# Side-chain requirements of a nanobody directed at a bacterial CoA-binding domain

The site poses a problem of mixed chemistry. Its helices and adjoining loops place acidic side chains close to small nonpolar ones and to exposed backbone. A binder must cover the nonpolar surface while offering partners to any polar groups it takes away from water.

The target is a bacterial CoA-binding domain-containing protein: MSHSNDPAVIERLLSQRGRWAVVGLSSNTSRTAYRIAAFVRDLGHEIVPVHPKAETVHGQQGYPDLASVPGEIDVVDVFVNSELAGGVVDDAIAKGAKAVWLQLGVIDEAAAQRAEEAGLDVVMDACPAIEAPRLGLS

The starting binder is a 118-residue nanobody (VHH): QVQLVETGGGLVQAGGSLRLSCATSGFTGKIGIVGWYRQAPGKERELVASITSDGRIFYADSVKGRFTISRDNAKNTISLEMNSLKPDDTAVYYCNIRTGRRGRSDNWGQGTQVTVSS

Predicted structure:
């Protein structure tokens, strides 16, 4: 019932270059998503902003939803609050993403279970900027 | 061993129709999502349509209203009905099945060519 993060999954997602759709990423520089998206890009990943306003962020074209993002997505990085996270996870599943990463404080155990049952990797209640230094990746 | 075999591709004139089928077997895990992807020469592979295990369906904007994905569990088949075909639909179409929990896997067919002439 309760999800437990797999350290090997965390290491793989952070170390293997991938395409990360960052949901909740807008041009508001005061939001954690803004800084963490830059951190993930600096690790070597491609960042795709996803937010209803579809703004360009960190020089990357934004999209209003996951369905609008062209091409395959490796990781859906979820910055929306826990009440909204389940819908984003369900969109990630339908979009065929390889993994979902629910950021620190974003918790939805039922959604995590649905994603795992659909074959996605799940990281929940964690932050790349915390995990990557611990693994020697930054 | 998991097998996915696509059939139904071919050459068709613009405005025509094709029905793709994917015969599936050998799964050890619970099927979580099934889908059709396509890849045109020189382009990245893209998701065309998918069905989750709880019945949620996705279509790419470029095919919405023209394509219909369906799944027949009794026959272990996944189908894609393609209507009002356009030259831009020309691609190799791949069936994909993802399983989760025990027996987790991400499985692809060999692909079937769809060519739409103007």
């Amino acid at each position: 019932m309760s999800h437990s993060n797999d350290p090997a999954v965390i290491e793989r997602l952070l170390s293997q270059r991938g395409r990360w759709a960052v949901v909740g990423l807008s041009s508001n520089t005061s939001r954690t998503a803004y800084r963490i998206a830059a951190f993930v890009r600096d690790l070597g990943h491609e960042i795709v902003p996803v937010h209803p306003k579809a703004e360009t962020v960190h020089g990357q074209q934004g999209y209003p939803d996951l369905a609008s993002v062209p091409g395959e997505i490796d990781v859906v990085d979820v910055f929306v609050n826990s009440e909204l996270a389940g819908g984003v996870v369900d969109d990630a599943i339908a979009k065929g993403a390889k993994a979902v990463w629910l950021q620190l404080g974003v918790i939805d155990e039922a959604a995590a279970q649905r994603a795992e049952e659909a074959g996605l990797d799940v990281v929940m209640d964690a932050c790349p900027a915390i995990e990557a230094p611990r693994l020697g990746l930054s | 061993q998991v097998q996915l075999v696509e059939t139904g591709g071919g050459l068709v004139q613009a405005g025509g129709s094709l029905r793709l089928s994917c015969a599936t077997s050998g799964f050890t895990g619970k099927i979580g999502i099934v889908g059709w992807y396509r890849q045109a020469p020189g382009k990245e592979r893209e998701l065309v349509a998918s069905i989750t295990s709880d019945g949620r369906i996705f279509y790419a904007d470029s095919v919405k209203g023209r394509f219909t994905i369906s799944r027949d569990n009794a026959k272990n088949t996944i189908s894609l009905e393609m209507n009002s075909l356009k030259p831009d639909d020309t691609a190799v179409y791949y069936c994909n099945i993802r399983t989760g929990r025990r027996g987790r896997s991400d499985n692809w067919g060999q692909g079937t060519q769809v060519t739409v002439s103007s």

Residues are numbered sequentially along each chain, not by an antibody scheme. All structures and changes in binding are computed, and none is measured. Each step mutates the template, the best design up to that point, and is compared with it.

## 1. F58V

In terms of predicted binding, F58V is a large step backward. In the template, the ring of binder F58 in CDR2 lies against target A67 and A94. The variant yields no reliable binding geometry, plausibly because valine is too short to cover these alanines.

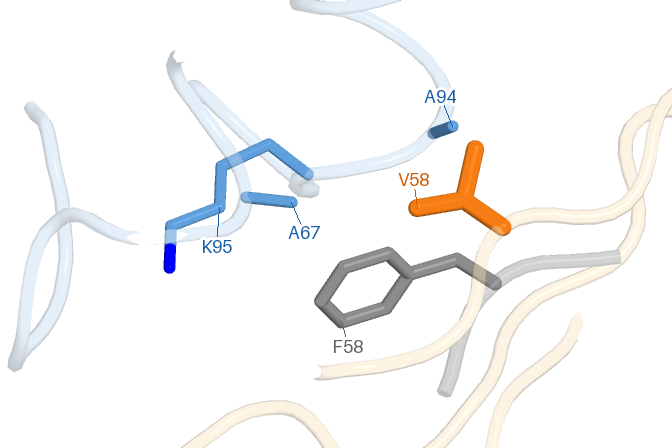
F58V near target A67, A94 and K95, with the old side chain in gray, the new one in orange and target residues in blue. Here and below, any dashes link polar atoms that lie close in one sampled model; the discussion ignores those that don't recur across predictions.

## 2. I57T

Provided I57T is present, the binder's hold is predicted to loosen greatly. Binder I57 has no stable contact with the target, yet the variant cannot be placed with confidence. Contacts do not explain this, although isoleucine may support the shape of CDR2.

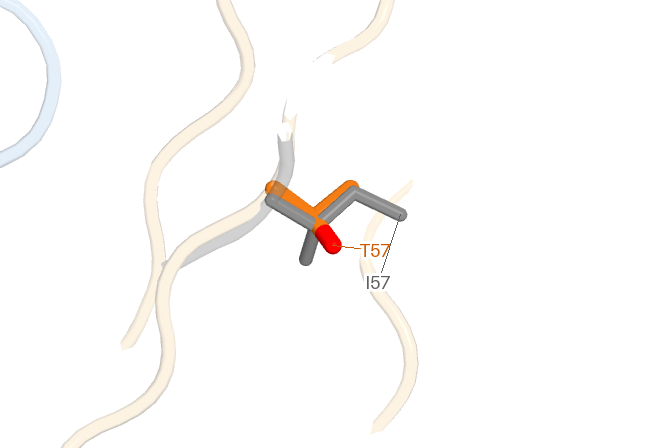
I57T, with no target residue close enough to be drawn.

## 3. S50P

If S50P were made, modelled binding would probably be severely compromised. Binder S50 in CDR2 hydrogen-bonds to the backbone of target A94, and the variant has no dependable docked structure. Proline cannot donate a hydrogen bond and may also distort the binder's backbone.

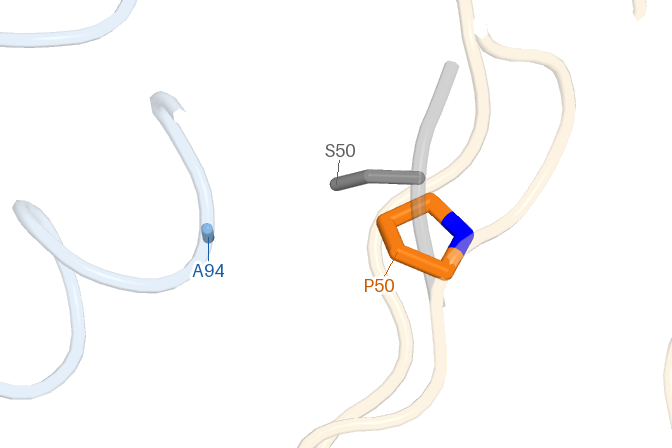
S50P beside target A94.

## 4. I33S

With I33S, the predicted association seems to deteriorate sharply. Binder I33 in CDR1 makes a hydrophobic contact with target I93. Serine leaves the binding mode unresolved, which suggests that a small polar group cannot replace this nonpolar bulk.

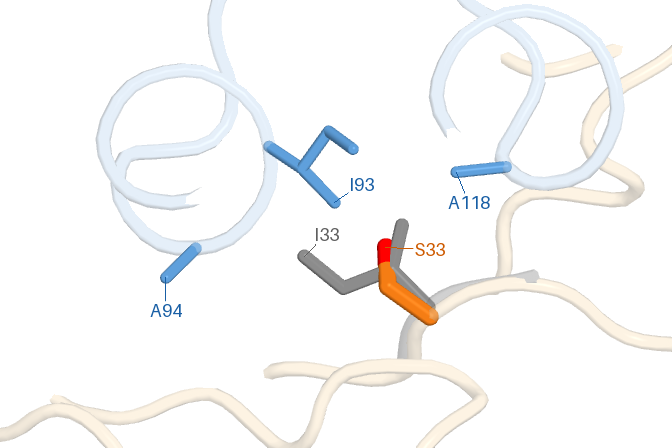
I33S laid onto the template's pose, near target I93, A94 and A118.

## 5. G32D, R98K and D106E

In terms of binding, G32D, R98K and D106E together are a large predicted setback. Binder G32 in CDR1 grazes target E117 and A118. In CDR3, R98 hydrogen-bonds to the backbone of target G96 and A97, while D106 only brushes target K98.

No credible complex emerges. Aspartate may repel target E117, and lysine may fail to reproduce arginine's hydrogen bonds, but the effects cannot be separated.

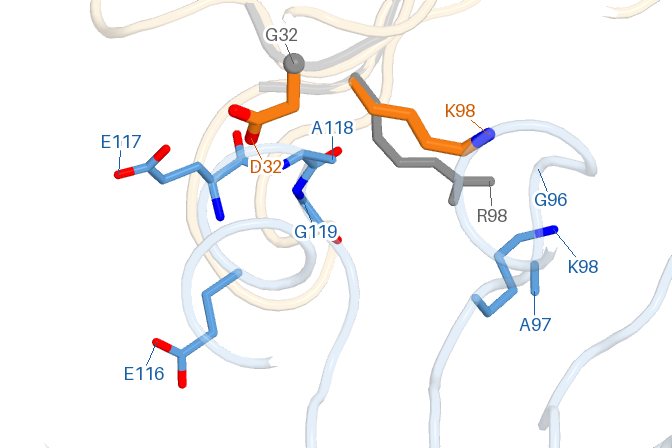
R98K and G32D laid onto the template's pose, near target residues including G96, A97, E117 and A118.

## 6. D54S

Provided D54S is present, the binder's hold is predicted to tighten. Neither aspartate nor serine at this CDR2 position touches the target consistently, so direct contacts do not account for the gain. Nearby binder R56 faces target D90 and D91, and removing a negative charge may ease repulsion from that acidic patch. D54S is carried into the template.

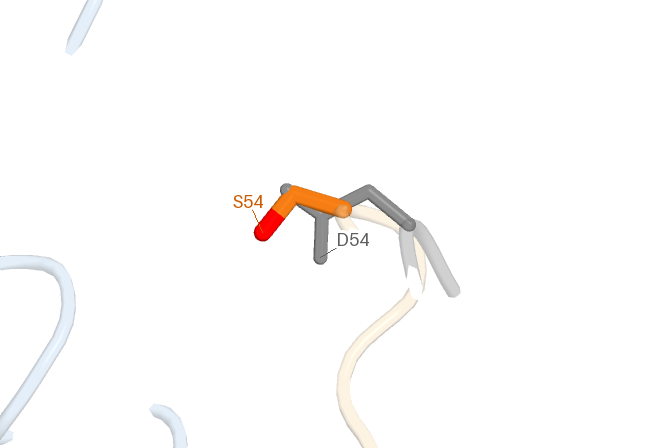
D54S, with no target residue near enough to be shown.

## 7. F58N

If F58N were made, computed binding would probably be much weaker. Binder F58 now rests against target A67, A94 and K95, whereas the asparagine variant finds no convincing placement. Together with F58V, this suggests that the patch needs a broad, largely nonpolar side chain.

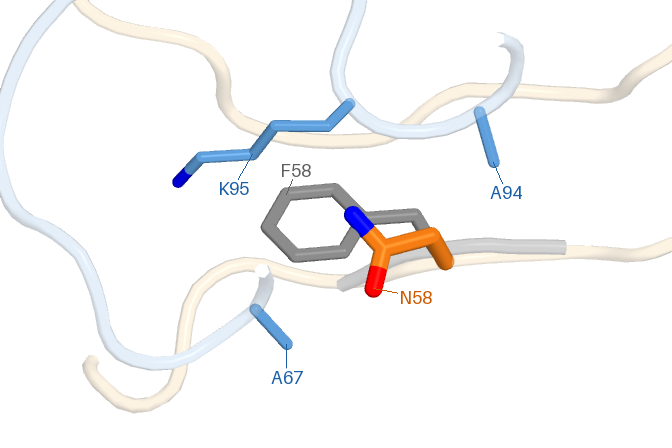
F58N laid onto the template's pose, near target A67, A94 and K95.

## 8. R56G

With R56G, the modelled association seems to deteriorate markedly. Binder R56 in CDR2 lies along target D90 and forms salt bridges with D90 and D91. Glycine offers neither charge nor reach, a likely reason why the variant's position on the target becomes uncertain.

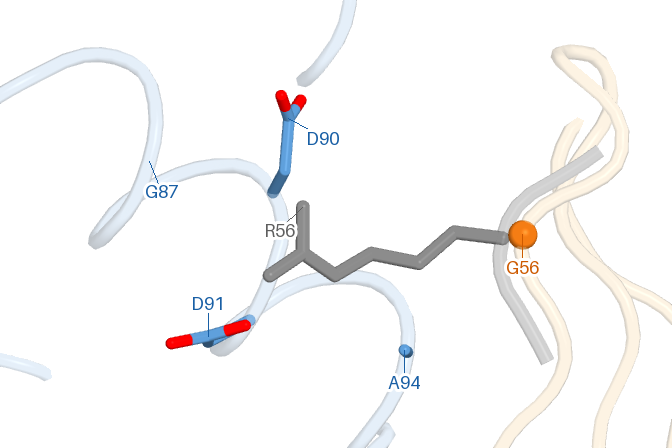
R56G laid onto the template's pose, near target G87, D90, D91 and A94.

## 9. I33M

In terms of predicted binding, I33M is a large improvement. Binder I33 contacts target A94 in the current template, while methionine settles against target I93. Elsewhere, binder T99 gains a backbone-to-backbone hydrogen bond with target G119. Binder R45 loses its salt bridge with target E72, and binder R101 no longer lies against target E117.

Methionine keeps the hydrophobic character that serine lacks, and its longer, flexible chain may seat the binder better. I33M joins D54S in the template.

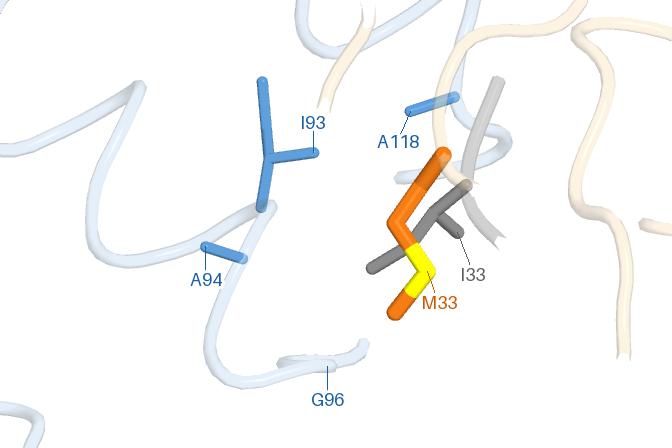
I33M near target I93, A94, G96 and A118.

## 10. S50R

Provided S50R is present, the binder's hold is expected to loosen greatly. The template's hydrogen bond from binder S50 to the backbone of target A94 gives way to an ill-defined complex. Arginine can donate hydrogen bonds but is probably too large here. Read alongside S50P, the result points to a need for a compact donor.

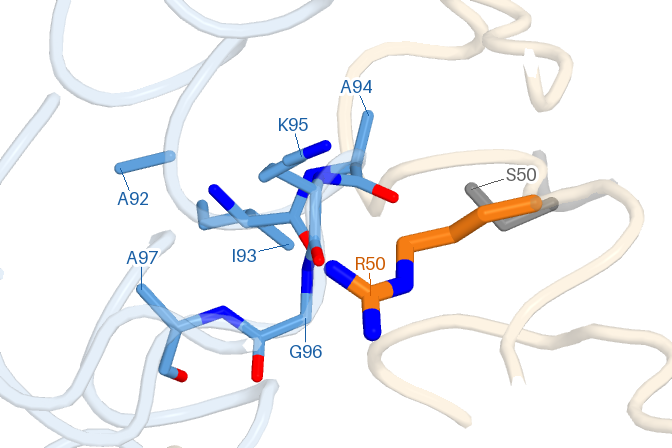
S50R laid onto the template's pose, near target residues A92 to A97.

## 11. G32M, F58L and G100Y

If G32M, F58L and G100Y were made together, predicted binding would probably be severely compromised. Binder G32 skims target I93, E117 and A118, and F58 covers target A67, A94 and K95. Binder G100 in CDR3 makes a backbone-to-backbone hydrogen bond with target E117.

The variant has no trustworthy bound arrangement. Crowding at either glycine position or loss of the aromatic ring could be responsible.

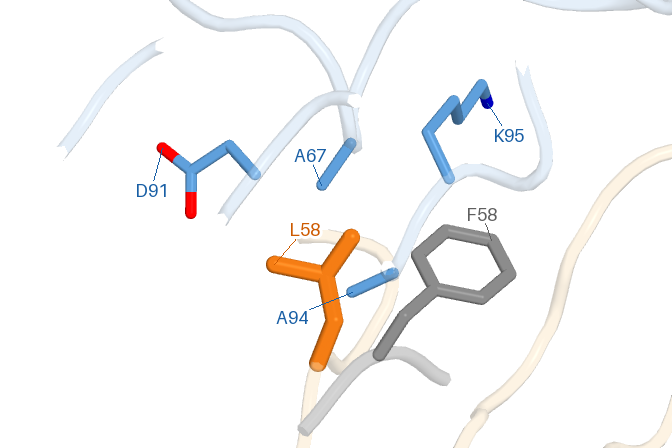
F58L near target A67, D91, A94 and K95.

## 12. R56G

With R56G, now on the template containing M33, the predicted association seems to deteriorate sharply. Binder R56 touches target D90 and A94 and pairs with the charges of D90 and D91, while glycine keeps no lasting contact. Binder R101 comes to rest on target E116, but the hydrogen bond between binder T99 and target G119 disappears. The penalty in both backgrounds supports a role for arginine at the acidic patch.

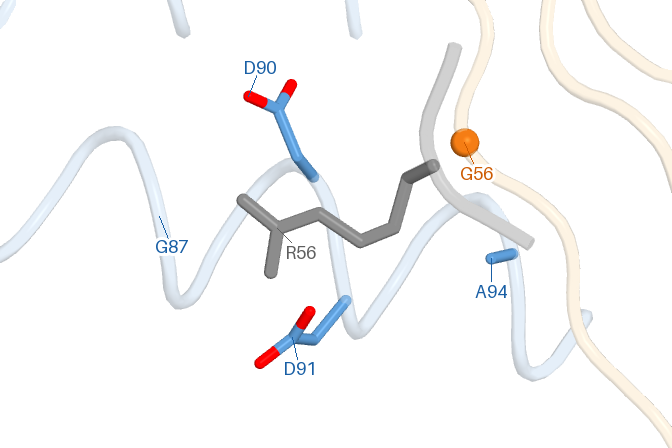
R56G near target G87, D90, D91 and A94.

## 13. G32K, R56G and G100D

In terms of computed binding, G32K, R56G and G100D together are a large step backward, and no well-defined complex is obtained. Lysine adds bulk where binder G32 just meets the target, and R56G removes the salt bridges to target D90 and D91. G100D puts an acid where the binder's backbone bonds to acidic target E117. R56G is damaging alone, so little can be inferred about the other two mutations.

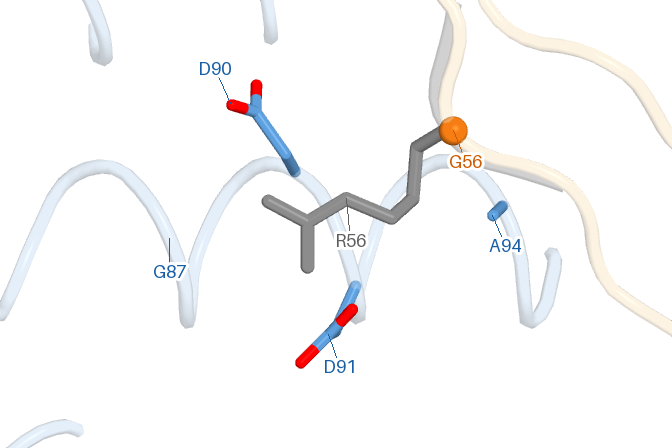
R56G laid onto the template's pose, beside target G87, D90, D91 and A94.

## 14. S50G, T52P and G100Y

Provided S50G, T52P and G100Y are present, the binder's hold is predicted to loosen greatly. In the template, binder S50 bonds to the backbone of target A94, T52 in CDR2 contacts target I93 and A94, and G100 bonds to the backbone of target E117.

The variant cannot be docked reliably. Loss of the serine hydroxyl, proline's constraint on the loop and tyrosine's bulk are all possible causes.

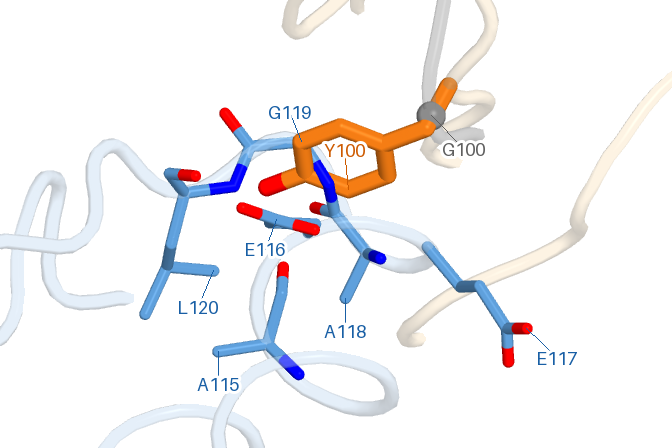
G100Y laid onto the template's pose, near target residues A115 to L120.

## 15. G29S, T52I and F58Y

If G29S, T52I and F58Y were made together, predicted binding would probably be improved. Binder position 29 in CDR1 has no persistent target contact before or after. I52 keeps threonine's contacts with target I93 and A94 and extends to D90. Y58 retains the ring's contacts with target A67, A94 and K95 and adds a hydrogen bond to K95.

Binder S54 also gains a hydrogen bond to target D90, while binder R56 gives up its salt bridge with D90 and its contact with A94. More nonpolar coverage and the new hydrogen bonds plausibly help, but no single mutation can be credited. All three enter the template.

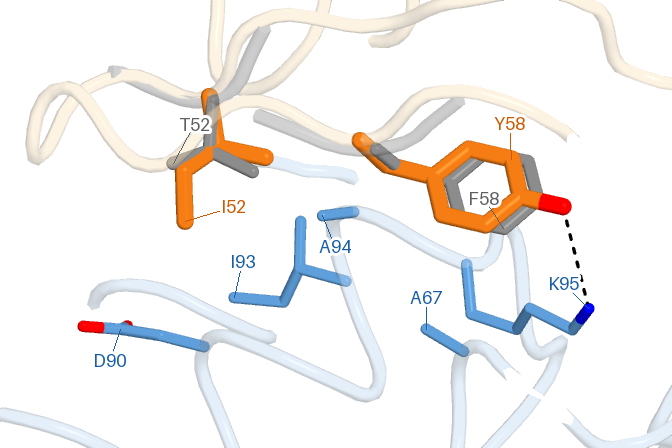
F58Y and T52I near target A67, D90, I93, A94 and K95.

## 16. G32H

With G32H, the modelled association seems to deteriorate severely. Binder G32 sits at the margin of target I93, E117 and A118, and histidine leaves the binder without a clear placement. Glycine's slight contact may reflect a gap too narrow for a ring, or a backbone shape that other residues adopt poorly.

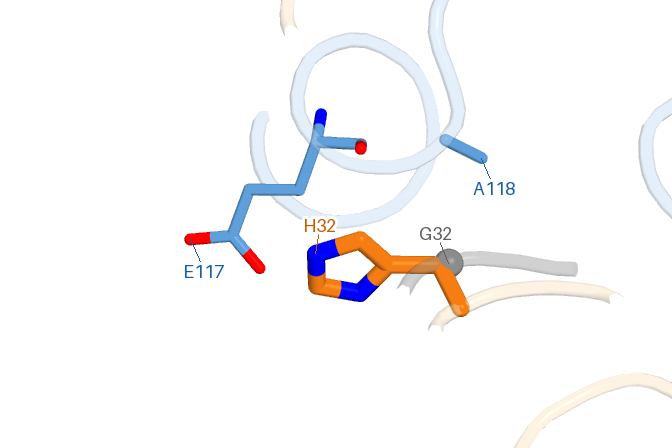
G32H beside target E117 and A118.

## 17. G32H, Y58F and R104Y

In terms of binding, G32H, Y58F and R104Y together are a large predicted loss, and the binder shifts on the target. Binder H32 only grazes target E116 and E117. F58 moves from tyrosine's site to target D90, I93 and A94, without the hydrogen bond to K95. In CDR3, R104 rests on target G119, whereas Y104 has no regular contact.

Binder I52 now meets target E117 and A118, and S54 hydrogen-bonds to E117. However, binder K30 loses its salt bridge with target E117, and M33 leaves target I93. G32H, harmful alone, may drive the shift, though this combination cannot establish that.

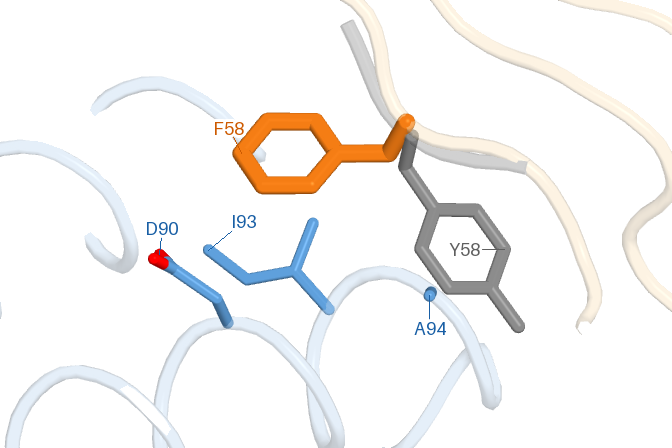
Y58F near target D90, I93 and A94, with the template laid onto the new pose.

## 18. G100S

Provided G100S is present, the binder's hold is predicted to loosen considerably. The backbone hydrogen bond from binder G100 to target E117 is lost, and serine only brushes target E116 and G119. The binder moves, separating its K30 from target E117 and its M33 from target I93.

New contacts join binder M33, E44 and R45 to target A118, G71 and E72, respectively, but evidently do not compensate. Even a small side chain appears to disturb this close backbone approach.

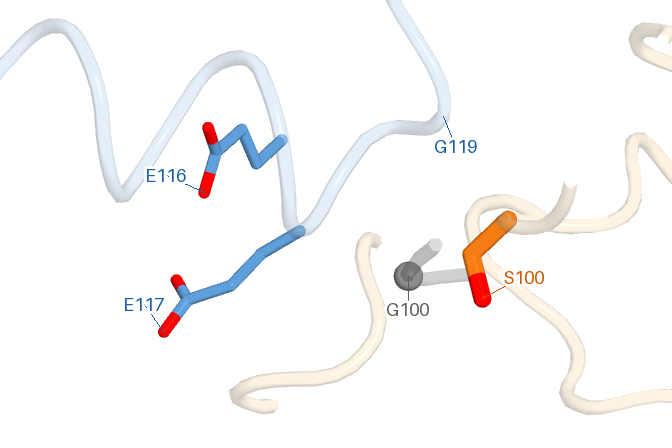
G100S near target E116, E117 and G119.

## What the target asks of a binder

The best design is the template from step 15, carrying G29S, I33M, T52I, D54S and F58Y. It has a confidently modelled interface and is predicted to bind far better than the starting nanobody.

Its sequence is: QVQLVETGGGLVQAGGSLRLSCATSGFTSKIGMVGWYRQAPGKERELVASIISSGRIYYADSVKGRFTISRDNAKNTISLEMNSLKPDDTAVYYCNIRTGRRGRSDNWGQGTQVTVSS

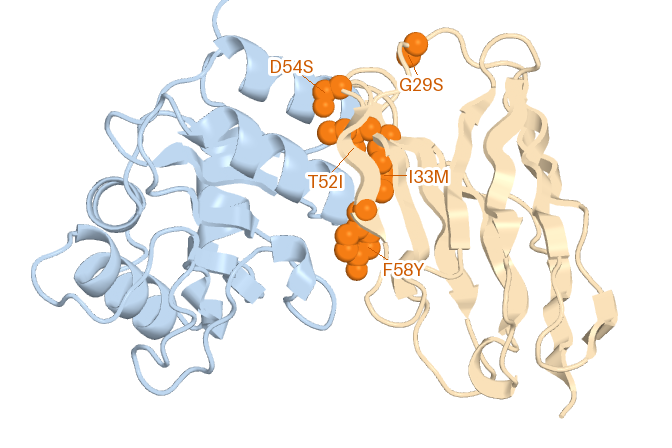
The final complex, with the target in pale blue, the binder in pale orange and side chains that differ from the start as orange spheres.

The predictions favor hydrophobic cover over target A67, I93 and A94. Methionine suits binder position 33, and an aromatic ring suits position 58, where tyrosine can also hydrogen-bond to target K95. Isoleucine fits at 52, although its benefit, like tyrosine's, is seen only in combination.

Around this center, the models favor positive or neutral polar partners for the target's acids. Binder R56 pairs with target D91, and S54 bonds to D90. Binder K30 and R101 pair with target E117 and E116, respectively, though neither is tested by mutation.

Exposed target backbone is met by binder S50 at A94, R98 at G96, and the main chain of T99 and G100 at G119 and E117. The predictions favor keeping serine at binder position 50, glycine at 32 and 100, and isoleucine at 57 despite its lack of contact. They disfavor small or polar replacements for the hydrophobic side chains at 33 and 58, aspartate at 54, loss of R56, and added bulk where the two chains approach closely.